# Changing a minibinder against a type 4 pilus biogenesis protein

The target is a type 4 pilus biogenesis protein from Neisseriaceae, possibly a single domain of it.

Target sequence: MMTTPDAPAKTLFLKIEDQAMLYHCYMPFLTHGGLFVPTEDLPDLGDEVFLSVEIGGENHVLPVRAAWINPARTSAQRPRGVGLAFGTQEACQKLKSLIEAELGNDIRSDRLTFTL

Starting binder, 89 residues: DEYFDIFMDKIEKFLHRIKRKLINYFIKLDEVMAYFSKKKEELIEKIQKKLGKGISDKELKKVIDELDEELKKIDKKINKLIKKAKKKQ

The two are predicted to dock like this:
Amino acid sequence: MMTTPDAPAKTLFLKIEDQAMLYHCYMPFLTHGGLFVPTEDLPDLGDEVFLSVEIGGENHVLPVRAAWINPARTSAQRPRGVGLAFGTQEACQKLKSLIEAELGNDIRSDRLTFTL
Amino acid sequence: DEYFDIFMDKIEKFLHRIKRKLINYFIKLDEVMAYFSKKKEELIEKIQKKLGKGISDKELKKVIDELDEELKKIDKKINKLIKKAKKKQ
């Protein structure tokens, strides 16, 4: 009996349908940027996972790292989920640039997001 | 569940305060946020372990005191980052 099961690489999915959701999900306080994913399927902090995110009808698949957890019983303003830090990979940095261009001055807003 | 709500309210108020403090600075918080998230989860686990057995006022006070102490540490770290950012201007 050959039983060396490997856990498959975890992929989290996010669809960002408008600029308001993009603002709430984006994490500008991380060195390379990041996105928050509302989800019940929480990785452990530090876990490396993949993020599949749709923005403006365009899909992006990125390697990311869990950097923040919102637990259950948060308000609607802070749903349960995981903040995913981007790395230095080209796909991550291209997406960071796209998001920051779309958000403009909102990356310095004092309005609530899903994280900070 | 009442104690969990008190705990989460303190965290919510703290996050609002640090966001206002940081709004005019381009400070990266990777290490601070990772530390905070880890300690928050550790303390939540302590509260949740007590749910099935009840929690005494003494136990609740200890967990709340631990949270307050961790928030002070984080606030000191953030103040250092702000001071450092001001020197680069």
């Amino acid at each position: 009996m050959m039983t060396t099961p490997d856990a498959p690489a975890k992929t989290l999915f996010l669809k960002i349908e408008d600029q308001a959701m993009l603002y709430h999900c984006y994490m500008p306080f991380l060195t390379h940027g990041g996105l928050f994913v509302p989800t019940e399927d929480l990785p452990d902090l530090g876990d490396e996972v993949f993020l599949s995110v749709e923005i403006g009808g365009e899909n992006h698949v990125l390697p990311v790292r869990a950097a923040w957890i919102n637990p259950a019983r948060t308000s609607a303003q802070r749903p349960r989920g995981v903040g995913l830090a981007f790395g230095t990979q080209e796909a991550c940095q291209k997406l960071k640039s796209l998001i920051e261009a779309e958000l403009g001055n909102d990356i310095r807003s004092d309005r609530l997001t899903f994280t900070l | 569940d009442e104690y969990f709500d008190i705990f989460m309210d303190k965290i919510e108020k703290f996050l609002h305060r640090i966001k206002r403090k940081l709004i005019n600075y381009f400070i990266k918080l990777d290490e601070v946020m990772a530390y905070f998230s880890k300690k928050k989860e550790e303390l939540i686990e302590k509260i949740q372990k007590k749910l099935g057995k009840g929690i005494s006022d003494k136990e609740l006070k200890k967990v709340i005191d631990e949270l307050d102490e961790e928030l002070k540490k984080i606030d000191k770290k953030i103040n250092k980052l702000i001071k450092k950012a001001k020197k680069k201007q």

The site on the target spans a loop around F29, L30 and T31, a strand bearing W68 and I69, the loop holding R73 and R78, and the tail from R108 to the terminal L116. The binder meets it with two helices and their connecting loop.

All structures and binding effects here are computed, not measured. Each mutant carries one change to the template, the best binder so far.

## 1. F4→D

Q: F4, in the binder's first helix, rests against the target's R73. Would one expect F4→D to bind less well than the template?

A: No, comparable binding is predicted, and the template stays. D4 finds no lasting partner, which suggests that the ring's contact with R73 contributes little.

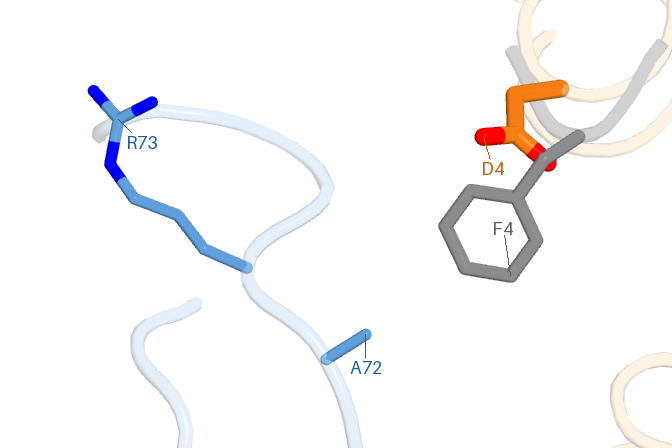
F4→D near the target's A72 and R73, with the old side chain gray, the new one orange and target residues blue. Each close-up shows one of several predicted models, with close polar atoms joined by dashes; the description keeps to bonds found in a majority of the models.

## 2. M33→E

Q: M33, in the second helix, packs against the target's F29, W68 and L116. Does M33→E improve the fit?

A: No, predicted binding worsens. Of those three partners, E33 keeps only W68. A carboxylate probably pays a price for giving up water in such a nonpolar patch.

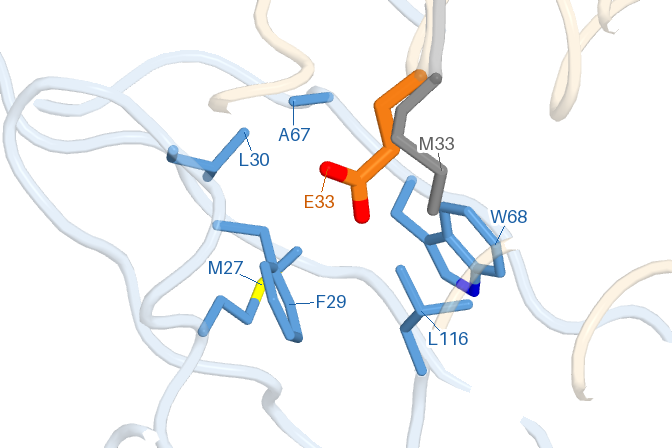
M33→E among the target's F29, W68 and L116.

## 3. K19→I

Q: K19, in the first helix, lies against the target's D110 and L116 and hydrogen-bonds to the backbone of R111 and L116. Is the K19→I mutant a stronger or a weaker binder?

A: A much weaker one, by prediction. I19 touches the target's F29 and L116 but cannot make lysine's hydrogen bonds. Nonpolar contact seems a poor substitute for an amine that ties down the target's tail.

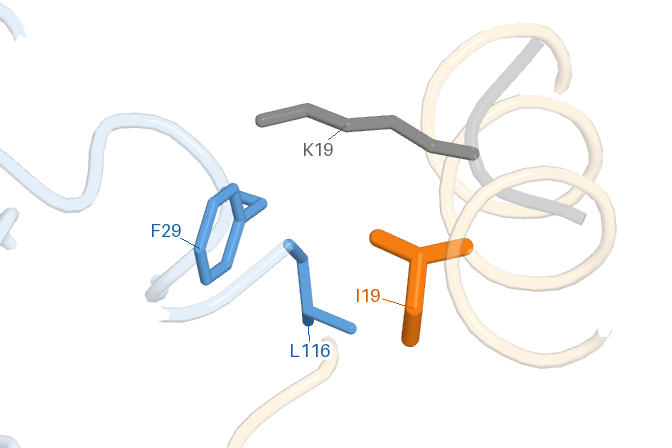
K19→I by the target's F29 and L116, with the old binder laid onto the new pose.

## 4. D30→E

Q: D30, at the start of the second helix, touches the target's L30 and T31 and hydrogen-bonds to both the side chain and backbone of T31. Should D30→E weaken binding?

A: Yes, weaker binding is predicted. E30 retains the hydrogen bonds and the L30 contact but no longer nestles against T31. The charge is unchanged, so the extra length is the likely problem.

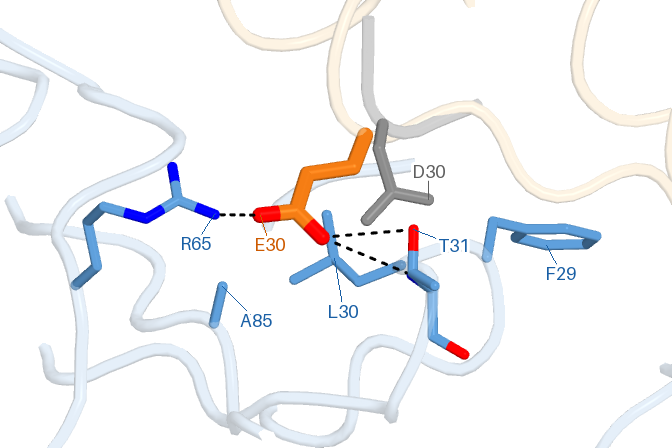
D30→E beside the target's L30 and T31.

## 5. K19→A

Q: K19 reaches the target's D110 and the backbone of R111 and L116. Does K19→A give a better match to this tail?

A: No, predicted binding is far worse. The mutant has no reliable modelled placement, so its contacts cannot be read. Alanine lacks both lysine's reach and its amine, and presumably leaves the tail unanchored.

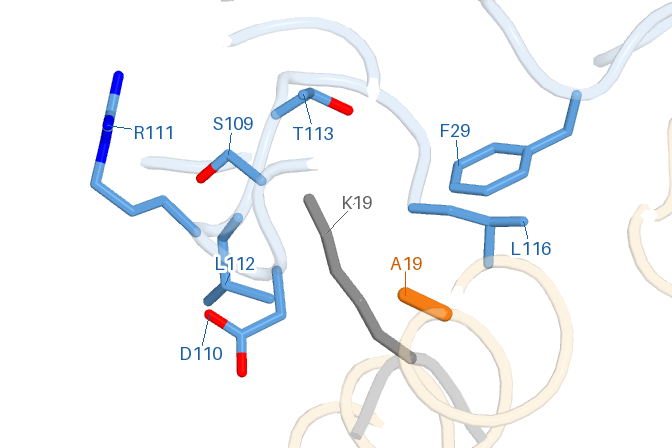
K19→A near the target's D110, R111 and L116.

## 6. I27→F

Q: I27, in the binder's connecting loop, only grazes the target's F29. Does I27→F make a stronger binder or a weaker one?

A: A weaker one is predicted. The new ring also just brushes that residue, and the contacts give no clear explanation. Extra bulk may disturb the binder's own loop.

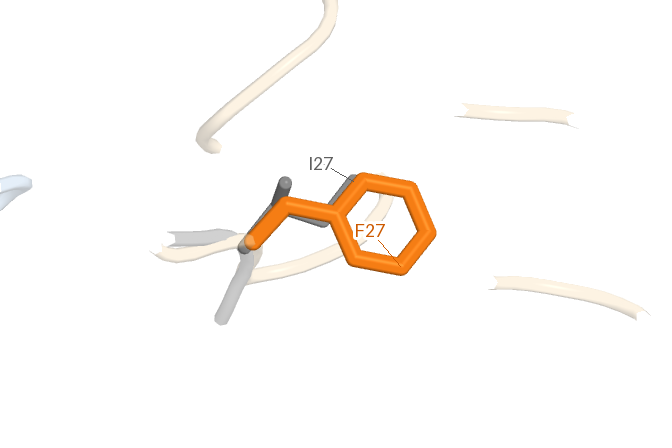
I27→F, with no target residue close enough to draw.

## 7. E12→R

Q: E12, in the first helix, lies against the target's R78 and forms a salt bridge with it. Would one anticipate weaker binding from E12→R?

A: Yes, the prediction is weaker. R12 hardly meets R78, and the salt bridge is gone. Swapping an attractive pair for two positive charges probably accounts for the loss.

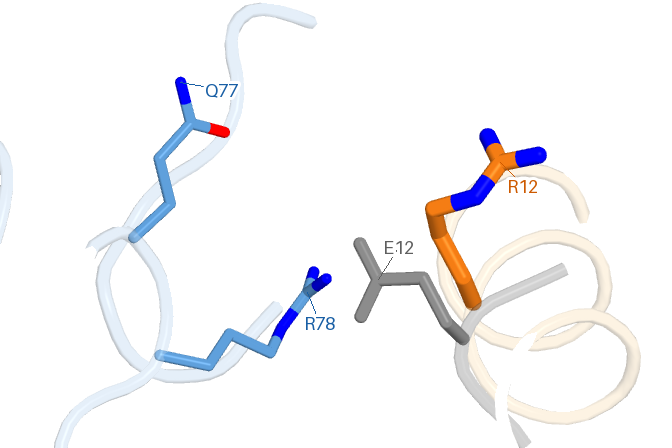
E12→R beside the target's Q77 and R78.

## 8. D30→I

Q: D30 hydrogen-bonds to the target's T31 and touches its L30. Does D30→I improve complementarity with this loop?

A: No, computed binding worsens greatly, and no dependable bound arrangement emerges. Isoleucine's side chain cannot hydrogen-bond, so it would likely crowd T31 while leaving its polar groups unpaired.

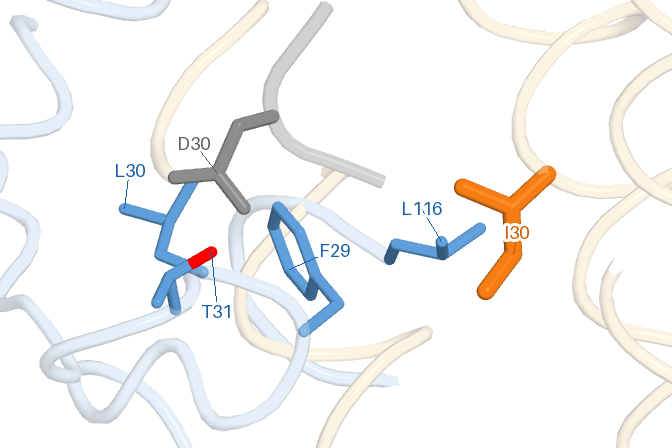
D30→I near the target's L30 and T31, with the mutant laid onto the earlier design's pose.

## 9. E41→V

Q: E41, in the second helix, leans on the target's I69. Which describes the E41→V mutant, stronger or weaker?

A: Neither; it is predicted to bind about equally, so the template stays. V41 touches the target's I69 and P71, while a few contacts elsewhere lapse. The acid appears dispensable here.

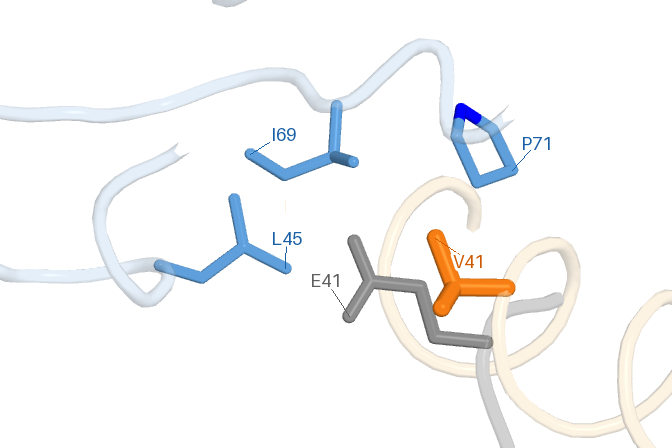
E41→V near the target's I69 and P71.

## 10. I27→V

Q: The binder's I27 makes only glancing contact with the target's F29. Would one expect I27→V to bind less well?

A: No, better binding is predicted, and this mutant becomes the template. V27 still only skims F29, so contacts do not explain the gain. Given the phenylalanine result, a smaller side chain may let the binder's loop settle more comfortably.

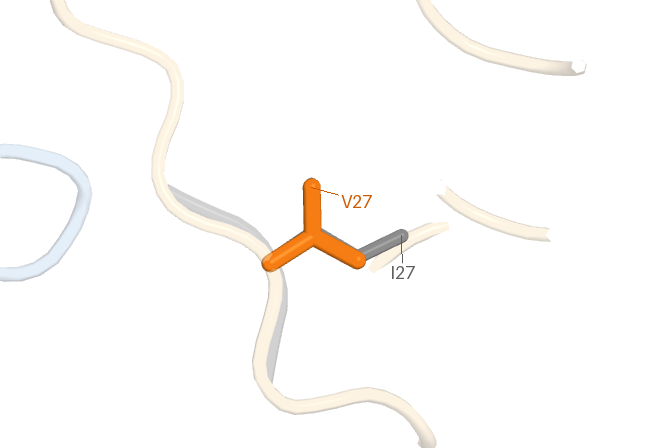
I27→V, with no target residue near enough to show.

## 11. A34→V

Q: A34, in the second helix, scarcely reaches the target's A67. Does A34→V improve the fit?

A: No, predicted binding is about the same, and the change is not kept. V34 now packs against A67, but the binder's M33 loses the target's F29 and L116. Gains and losses may cancel.

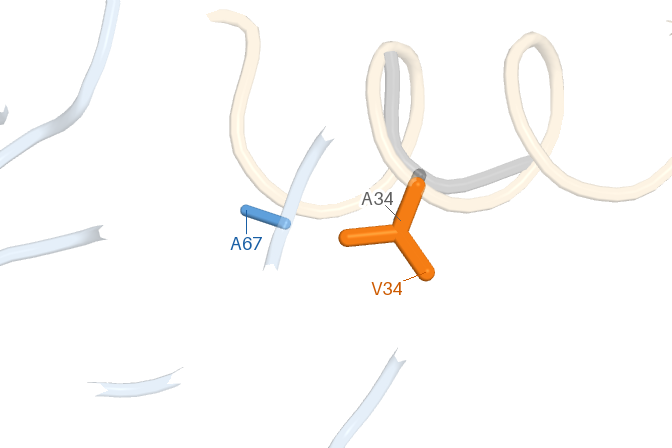
A34→V facing the target's A67.

## 12. M8→Q

Q: M8, in the first helix, has no consistent contact with the target. Is the M8→Q mutant stronger or weaker?

A: Neither; computed binding is comparable, and the template stays. Q8 touches the target's T74, but this contact at the rim seems to add little.

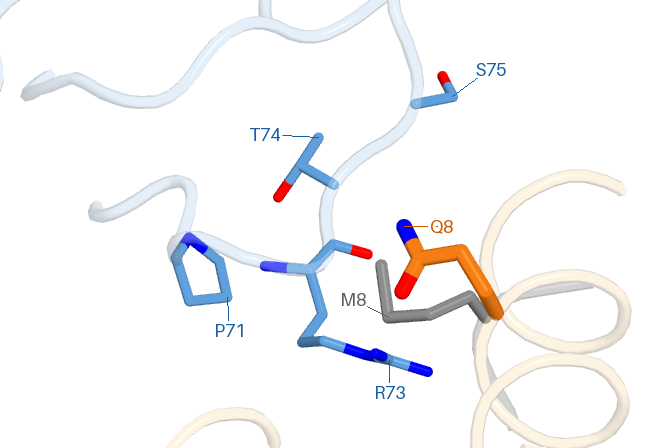
M8→Q near the target's R73, T74 and S75.

## 13. F36→L

Q: F36, in the second helix, sits against the target's W68. Should F36→L weaken binding?

A: No, stronger binding is predicted, and this mutant becomes the template, with V27 retained. L36 touches both W68 and L116 of the target. The binder's H16 gains a hydrogen bond to the target's D110, and its K19 and L22 meet the target's F29, although some packing against R78 and L116 by the first helix is lost. The smaller leucine may let both helices seat better around the tail.

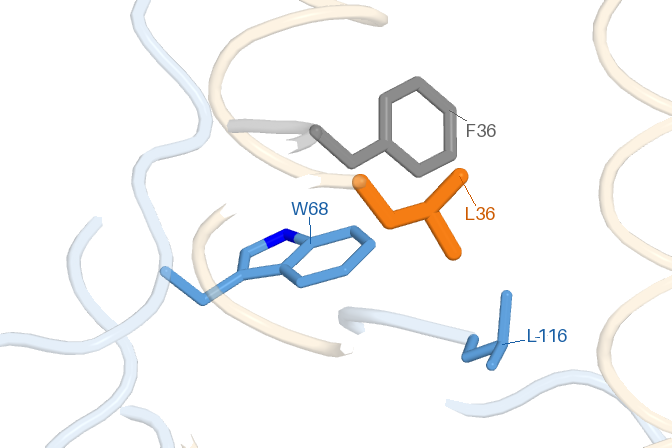
F36→L by the target's W68 and L116.

## 14. K19→V

Q: K19 now touches the target's F29, D110 and L116, still hydrogen-bonding to the backbone of R111 and L116. Does K19→V suit this spot better?

A: No, predicted binding falls sharply. V19 keeps F29 and L116 but loses D110 and both hydrogen bonds. As with isoleucine and alanine, the missing amine is the likeliest cause.

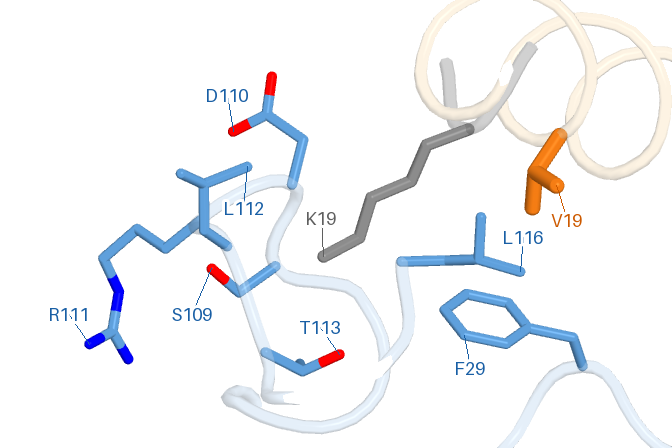
K19→V near the target's F29, D110, R111 and L116.

## 15. M33→Q

Q: In this template, M33 lies among the target's F29, L30, W68 and L116. Does M33→Q make a stronger binder or a weaker one?

A: A weaker one, by prediction. Q33 holds on to F29 and L30 but loses W68 and L116. Since neutral glutamine and charged glutamate both do worse, polarity itself seems unwelcome here.

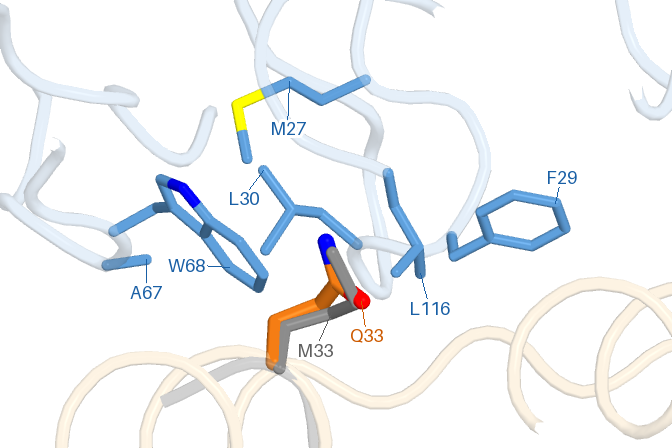
M33→Q among the target's F29, L30, W68 and L116.

## 16. K28→I

Q: K28, in the connecting loop, hydrogen-bonds through its backbone to the target's T31. Would one anticipate weaker binding from K28→I?

A: Yes, weaker binding is predicted. I28 packs against the target's F29, L30 and T31, but the backbone bonds from binder positions 28 and 30 to T31 disappear. The change may shift the loop out of alignment.

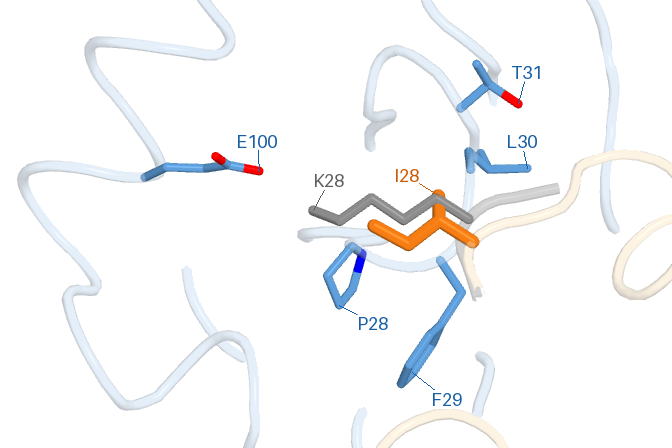
K28→I beside the target's F29, L30 and T31.

## 17. L29→F

Q: The binder's L29 shares a backbone-to-backbone hydrogen bond with the target's F29. Does L29→F improve complementarity?

A: No, modelled binding is essentially unchanged, and the template stays. That bond survives, though the one from the binder's K28 to the target's T31 lapses. Position 29 seems to work mainly through its backbone.

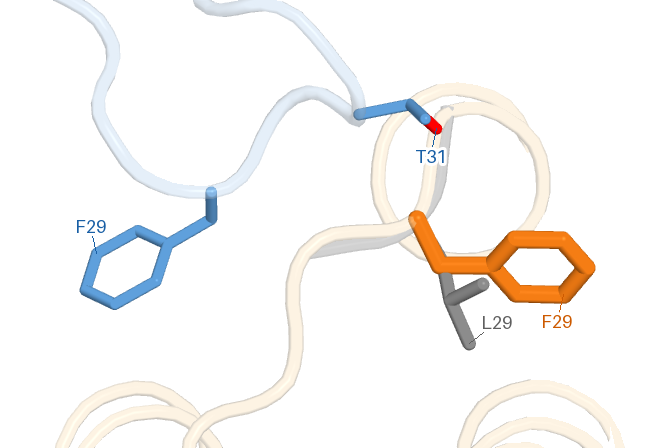
The binder's L29→F near the target's F29 and T31.

## 18. K28→E

Q: K28 meets the target's T31 through a backbone hydrogen bond. Is the K28→E mutant stronger or weaker?

A: Much weaker, by prediction. E28 touches T31, but the same two backbone bonds vanish as with isoleucine. The larger drop may reflect repulsion from the target's nearby E100, though the target's K96 is also close and the contacts do not settle it.

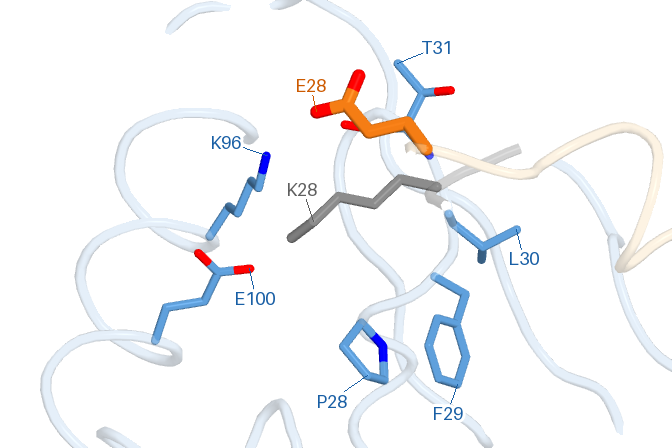
K28→E near the target's T31, K96 and E100.

## 19. D30→S

Q: D30 touches the target's L30 and hydrogen-bonds to T31 through both backbone and side chain. Would one expect D30→S to bind less well?

A: No, comparable binding is predicted, and the template stays. S30 gives up the L30 contact but preserves the hydrogen bonds to T31. Taken with glutamate and isoleucine, this suggests that a short polar side chain matters more than charge.

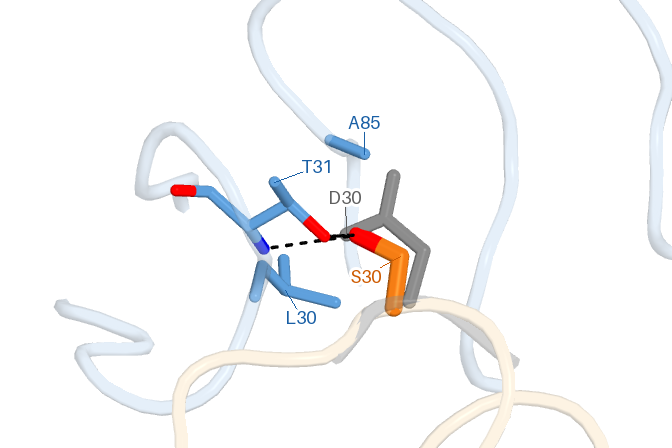
D30→S beside the target's L30 and T31.

## What this target wants

The best design is mutant 13, carrying I27→V/F36→L. It is predicted to bind far better than the starting binder, with a confidently modelled interface.

Final sequence: DEYFDIFMDKIEKFLHRIKRKLINYFVKLDEVMAYLSKKKEELIEKIQKKLGKGISDKELKKVIDELDEELKKIDKKINKLIKKAKKKQ

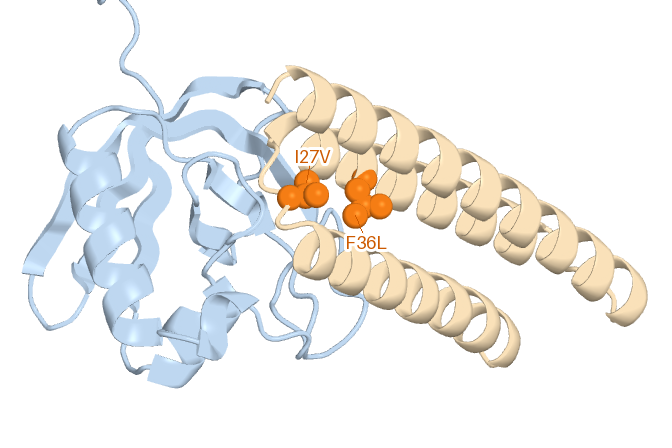
The final complex, with the target pale blue, the binder pale orange and the side chains that differ from the start as orange spheres.

The predictions favor two polar anchors on the binder. One is lysine at 19, bonding to the backbone of the target's R111 and L116. The other is a short hydrogen-bonding residue at 30, aspartate or serine, facing the target's T31. An acid at 12, paired with the target's R78, supports them.

Against the target's nonpolar F29, W68 and L116, the predictions favor methionine at binder position 33 and leucine over phenylalanine at 36. In the connecting loop they favor a compact valine at 27 and lysine at 28, with the backbone at 29 bonded to the target's F29. Binder positions 4, 8, 29, 34 and 41 tolerate the one change tried at each.

By the same predictions, avoid nonpolar residues at 19, a longer or nonpolar side chain at 30, polar residues at 33, a positive charge at 12, a ring at 27, and isoleucine or especially glutamate at 28.